Designing a minibinder for proteasome assembly chaperone 4

A tryptophan lies among the largely hydrophobic strands that form this site on proteasome assembly chaperone 4 from Patellogastropoda, the true limpets. All structures and binding outcomes here are computed predictions, not measurements.

Target sequence: MDVKPCSPSINIHTFSEKISDINVHFQIIQLKDSFCMWIGTGGEMGNMSLAMPGVKGSASQNPSTINIIGDSSNTVCSMLAQKLAKKCGKQVFVSSSLSFDQFLTPLVEKRVFEEWKQHPEIF

Starting binder, a helical protein of 87 residues: GYDYDKIETWEDFVKLLDEIVKNVENIEEVFKEIKERVKSMSDEEKQKLLAVLGRVAVQALEDRFPEAVREGNLKDKAFALIIEYAN

Predicted structure:
Amino acid sequence: MDVKPCSPSINIHTFSEKISDINVHFQIIQLKDSFCMWIGTGGEMGNMSLAMPGVKGSASQNPSTINIIGDSSNTVCSMLAQKLAKKCGKQVFVSSSLSFDQFLTPLVEKRVFEEWKQHPEIF
Amino acid sequence: GYDYDKIETWEDFVKLLDEIVKNVENIEEVFKEIKERVKSMSDEEKQKLLAVLGRVAVQALEDRFPEAVREGNLKDKAFALIIEYAN
Repeated sequence: MDVKPCSPSINIHTFSEKISDINVHFQIIQLKDSFCMWIGTGGEMGNMSLAMPGVKGSASQNPSTINIIGDSSNTVCSMLAQKLAKKCGKQVFVSSSLSFDQFLTPLVEKRVFEEWKQHPEIF
Repeated sequence: GYDYDKIETWEDFVKLLDEIVKNVENIEEVFKEIKERVKSMSDEEKQKLLAVLGRVAVQALEDRFPEAVREGNLKDKAFALIIEYAN
């Protein structure tokens, strides 16, 4: 049995959008039954949250969330991770240093779900 | 001198993850070097970051090298590193 030559690099998908006069960058690292998304402007990692989808057949099918990096006062990463985990049925990490507010948040989330609809194989 | 830095940029995180994947045969040595690189971070930040990196790395290794994971103990090595730093 021959071991296949290893692919040396991780798969990263990148897209960008100008939102409210801010150039927002998105990167997705594709993982086994999961993905890790970063959303930012200046390259800072910022907070990171993890959402795990509910187990089929369990009493709860809502994704659970954990704040891994940063404090619990920033809920946008955890909420987005939860929405994506529920939508995709995958474990999802979301990291961002953006200063989300009531206007930026829905626009960023809209752009993420538009990408999901157009390129579901990335997620 | 090697300047130690926090892992504060997404680019640093991605580079470390890619280094783990590229050096799968030496994953324990790679994690040892990463631990030294982040030595100046607070214990809480370091523990959380290394646990995340370990979790992400396991999934990346299963995605990129499924045969190597099946044939070797790479998953067990990565989990051992996660347990060392995660709750």

Mutations are always in the binder. Each design is made from, and compared with, the best design so far.

Q: What does Glu11Pro + Leu49Phe do?

A: It is predicted to strengthen binding, and both mutations are kept. In helix 1, Pro11 settles against target Gly43, while in helix 3 Phe49 meets target Met45. The old residues only grazed these partners, so either closer fit may help.

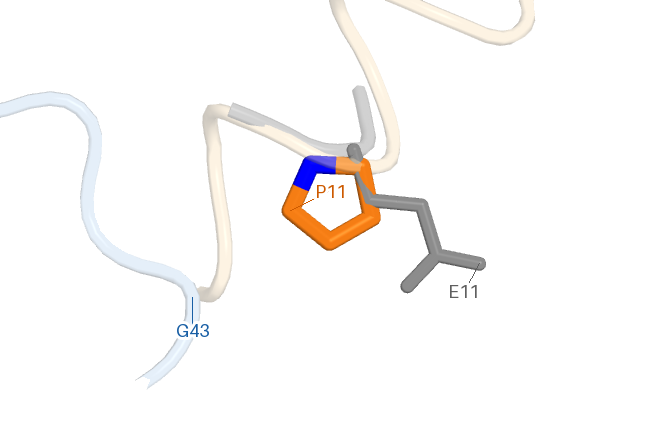
Glu11Pro beside target Gly43, with the old side chain gray, the new one orange and target residues blue. These views use one predicted model apiece and draw its polar contacts as dashes; a bond that most other predictions lack is treated as absent in the text.

Q: How does Asp18Ser + Asp63Asn fare?

A: Predicted binding is about the same, so neither is kept. Ser18 still touches target Ile10 but lacks the aspartate's hydrogen bonds to target Ser9 and Ile10, suggesting these are dispensable. Asn63 rests on target Leu31 and Lys32 as before.

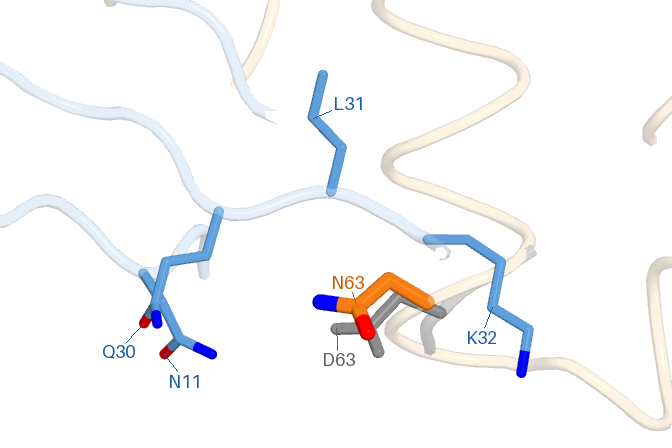
Asp63Asn with target Leu31 and Lys32.

Q: What follows from Leu17Tyr + Arg64Lys?

A: The design is far less likely to bind, by the model, and is dropped. Leu17 lay against target Ile10 and Ile29, and Arg64 hydrogen-bonded to target Ser9 and Asn11. Tyrosine may be too bulky, or lysine a poorer bonding partner, but no reliable pose emerges to settle it.

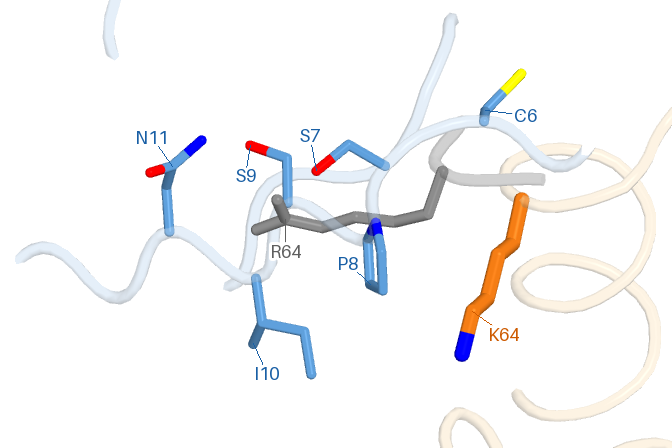
Arg64Lys with target Ser9 and Asn11.

Q: Does Glu45Lys make a difference?

A: The ranking hardly moves, and glutamate stays. Neither side chain holds a lasting contact with the target from this spot in helix 3.

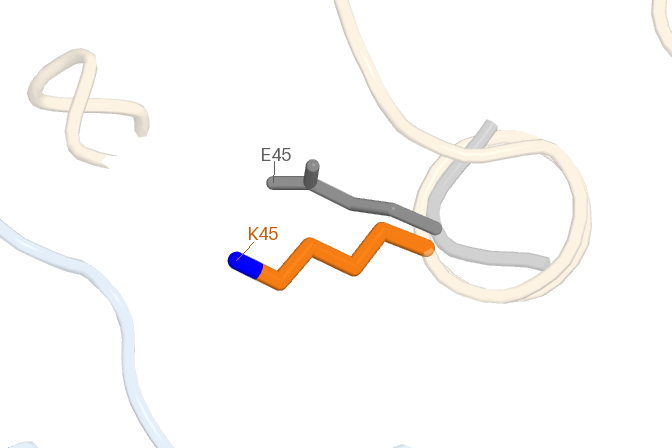
Glu45Lys, with no target residue close enough to draw.

Q: And Glu45Lys + Arg55Tyr?

A: Predicted binding is much stronger, and both are carried forward. Like the arginine, Tyr55 in helix 3 lies on target Phe93, but it adds a hydrogen bond to target Gln91. Lys45 only brushes target Glu44 and did little alone, so the tyrosine probably deserves the credit: its ring suits an aromatic neighbour and its hydroxyl a polar one.

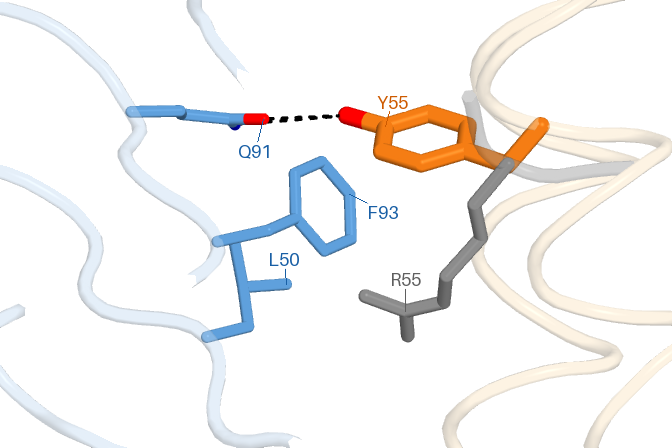
Arg55Tyr with target Gln91 and Phe93.

Q: What happens with Gln59Glu?

A: It is expected to enhance affinity and is kept. Glu59, further along helix 3, retains the glutamine's contact with target Leu31 and hydrogen bond to target Ser34. It adds hydrogen bonds to the backbone of target Lys32, Asp33 and Ser34. A carboxylate suits a turn lined with backbone NH groups, which apparently outweighs the like charge of target Asp33. That aspartate also gains a salt bridge with binder Lys75.

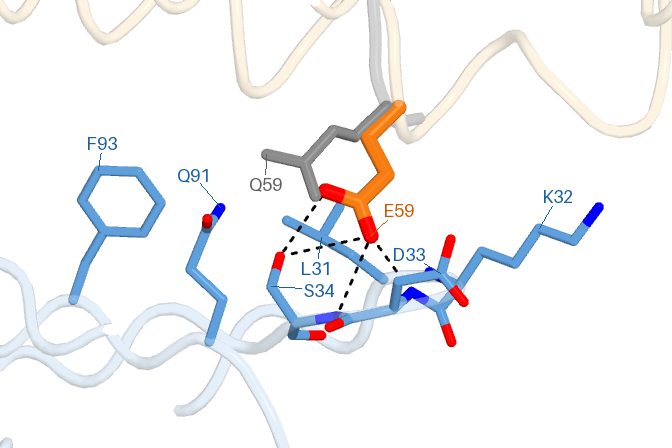
Gln59Glu with target Leu31, Lys32, Asp33 and Ser34.

Q: What is the effect of Ile82Arg?

A: It is predicted to weaken binding greatly and is discarded. From helix 5, Ile82 nestled against target Ile68 and Phe93, whereas arginine finds no stable contact. This greasy patch probably has no place for a charge.

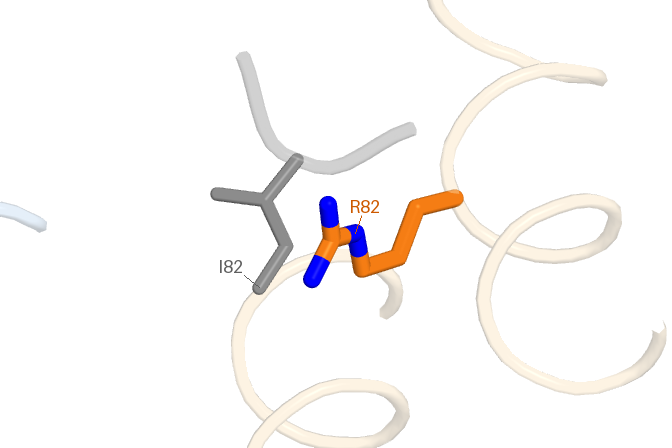
Ile82Arg, with the old binder laid onto the new pose and no target residue close enough to draw.

Q: How about Lys48Arg + Ala86Val?

A: The pair ranks far lower and is left behind. Arg48 in helix 3 preserves the lysine's hydrogen bond to the backbone of target Ile68 but loses target Ile69. Val86, near the binder's end, presses on target Ile66 and Ile68, which alanine only skimmed. The contacts do not clearly explain so large a fall.

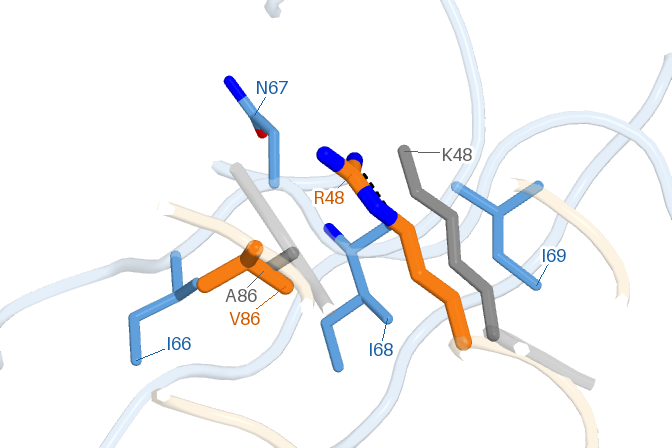
Lys48Arg + Ala86Val with target Ile66, Ile68 and Ile69.

Q: What does Ile83Leu change?

A: Predicted binding is essentially unchanged, so isoleucine remains. These similarly sized hydrophobic residues both reach target Ile66 from helix 5.

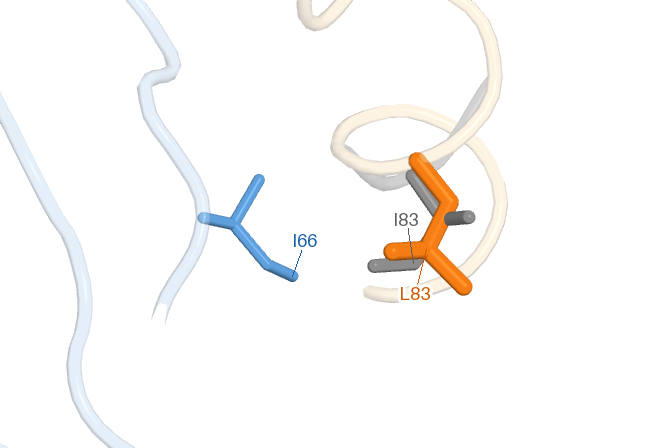
Ile83Leu with target Ile66.

Q: Where does Tyr55Lys + Glu59Gln lead?

A: Predicted binding is much weaker, and neither is adopted. Lys55 loses the hydrogen bond to target Gln91 and scarcely reaches target Phe93. Gln59 gives up the backbone bonds to the target's turn. Both losses plausibly contribute.

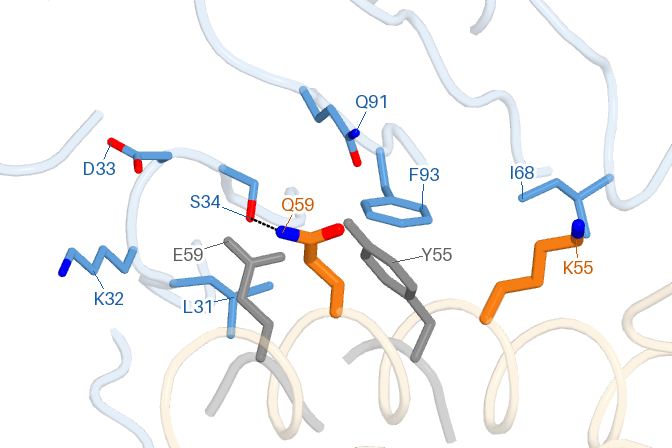
Tyr55Lys + Glu59Gln with target Lys32, Asp33, Ser34, Gln91 and Phe93.

Q: What comes of Lys48Arg + Tyr55Gln?

A: This is expected to reduce affinity sharply and is set aside. Arg48 still touches target Ile68, but without the backbone bond or the contact with target Ile69. Gln55 misses target Gln91 and only grazes target Phe93. Binder Glu59 also loses part of its hold on the turn, so the blame cannot be pinned on one site.

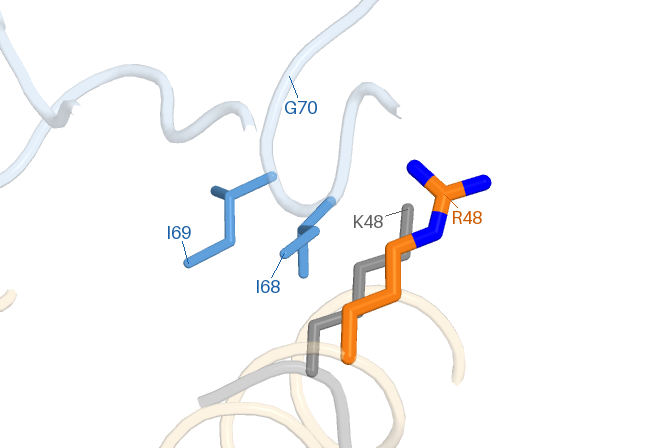
Lys48Arg with target Ile68 and Ile69.

Q: How does Val52Ala + Glu59Gln compare?

A: It ranks lower and is not kept. Val52 in helix 3 sat against target Met48, Ile68 and Phe93, a patch that the smaller alanine hardly reaches. Gln59 again forfeits its backbone bonds. Since glutamine already ranked below glutamate, the alanine's own cost is uncertain.

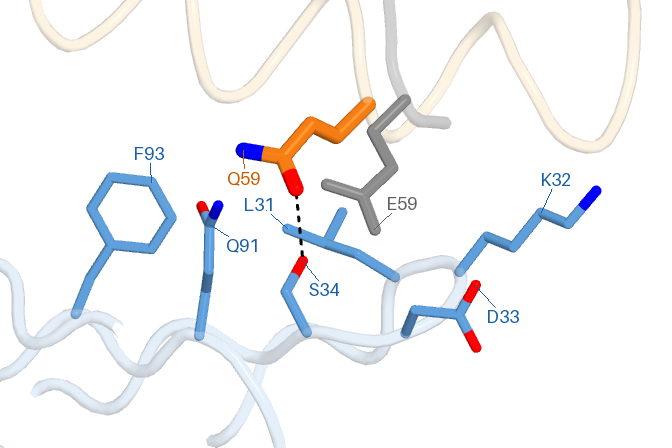
Glu59Gln with target Lys32, Asp33 and Ser34.

Q: What does Leu17Ser + Ile82Arg bring?

A: By the model, it is much less likely to bind, and it goes no further. Small, polar Ser17 loses target Ile29 and nearly loses target Ile10. Arg82 again makes no lasting contact, and the pose shifts. The arginine alone could account for the drop.

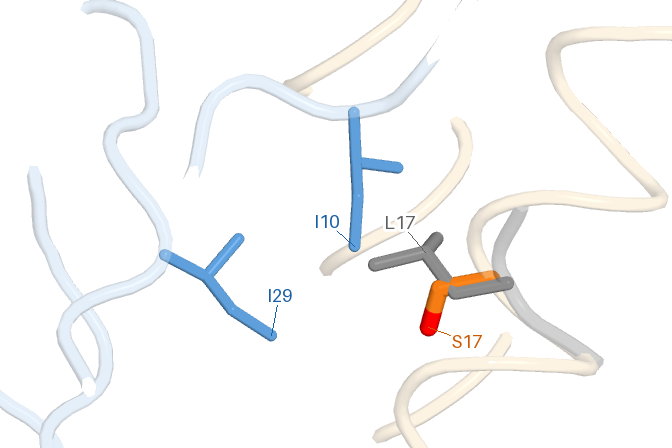
Leu17Ser with target Ile10 and Ile29.

Q: What about Tyr55Leu + Ala86Gly?

A: These are predicted to weaken binding and are passed over. Leu55 still covers target Phe93 but cannot hydrogen-bond to target Gln91. Gly86 skims the target much as alanine did. The missing hydroxyl is a plausible cause, though glycine's flexibility may also matter.

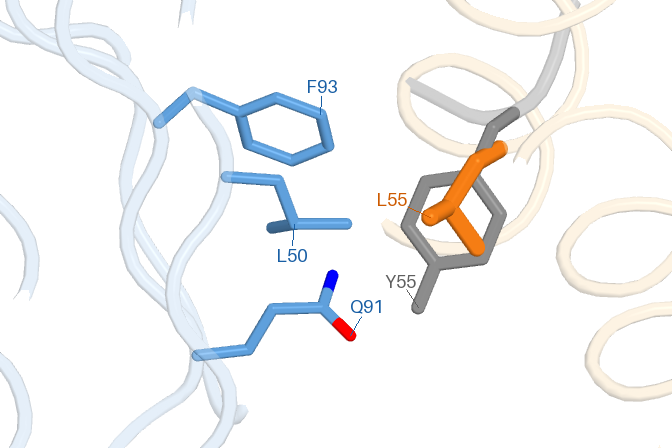
Tyr55Leu with target Gln91 and Phe93.

Q: What results from Leu17Ile + Ala86Ile?

A: The design ranks much lower and is abandoned. Ile17 holds target Ile10 but loses target Ile29, hinting that shape matters as well as hydrophobicity. Ile86, despite its size, has no steady contact. Either mutation could be responsible.

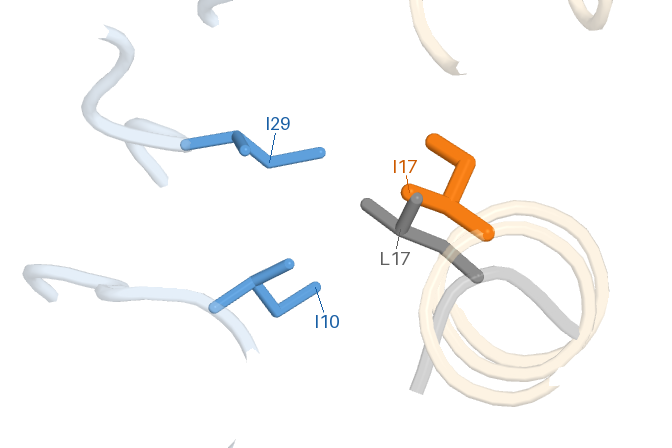
Leu17Ile with target Ile10 and Ile29.

Q: What is the outcome of Gln47Arg + Phe49Ser?

A: Predicted binding is stronger, and both are carried forward. Position 47 in helix 3 stays clear of the target, and Ser49 only brushes target Met45, where phenylalanine fitted closely. These contacts do not explain the gain. Elsewhere, binder Thr9 loses its hydrogen bonds to target Gly43 and Met45, while binder Asn87 gains bonds to the backbone of target Asn67 and Gly70, so a subtle reseating may be involved.

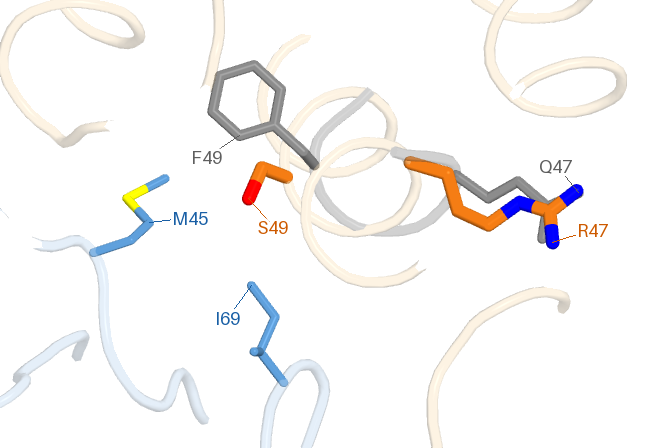
Gln47Arg + Phe49Ser with target Met45 and Ile69.

Q: What does Ala86Gln do?

A: It ranks about level, so alanine stays. Both residues only skim target Ile66, Asn67 and Ile68. Binder Asn87 loses its new hydrogen bonds and binder Lys48 regains one to target Ile68, with little net effect.

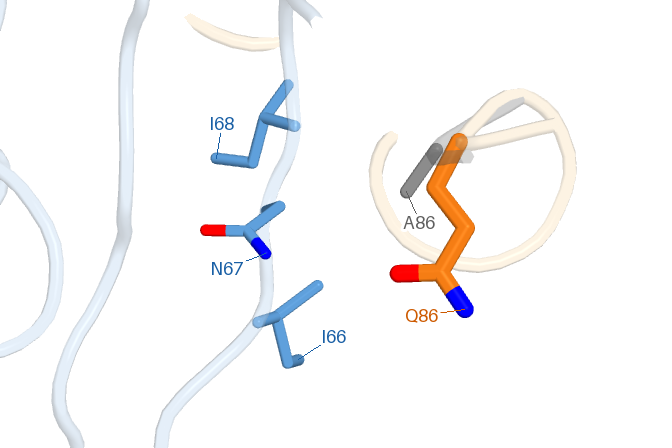
Ala86Gln with target Ile66, Asn67 and Ile68.

The best design overall carries Glu11Pro + Glu45Lys + Gln47Arg + Leu49Ser + Arg55Tyr + Gln59Glu relative to the start. It ranks far above the starting binder, and its interface is predicted with confidence.

Final sequence: GYDYDKIETWPDFVKLLDEIVKNVENIEEVFKEIKERVKSMSDEKKRKSLAVLGYVAVEALEDRFPEAVREGNLKDKAFALIIEYAN

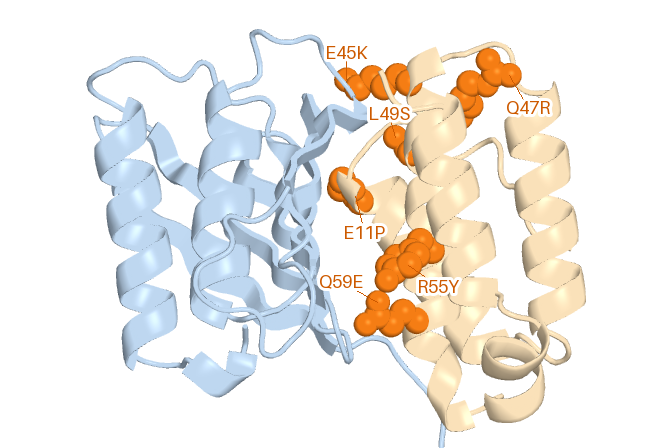
The final complex, with the target pale blue, the binder pale orange and side chains that differ from the start as orange spheres.

What does this target want? The predictions favor a hydrophobic face with well-placed polar anchors. The clearest preferences are a tyrosine at binder position 55, pairing with target Phe93 and Gln91, and a glutamate at 59, bonding to the backbone of target Lys32 to Ser34. Binder position 82 favors a hydrophobic residue such as isoleucine against target Ile68 and Phe93.

Binder Leu17, Lys48 and Val52 look worth keeping, though each was changed only alongside another mutation. Binder Trp10, lying on target Trp38 and its neighbours, and binder Phe79, on target Leu50 and Met52, also support the modelled interface but remain untested. Binder position 83 accepts leucine or isoleucine, 86 accepts alanine or glutamine, and 49 need not be large.

The predictions argue against arginine at binder position 82, giving up the tyrosine at 55 or returning 59 to glutamine, and, less certainly, against valine or isoleucine at 86.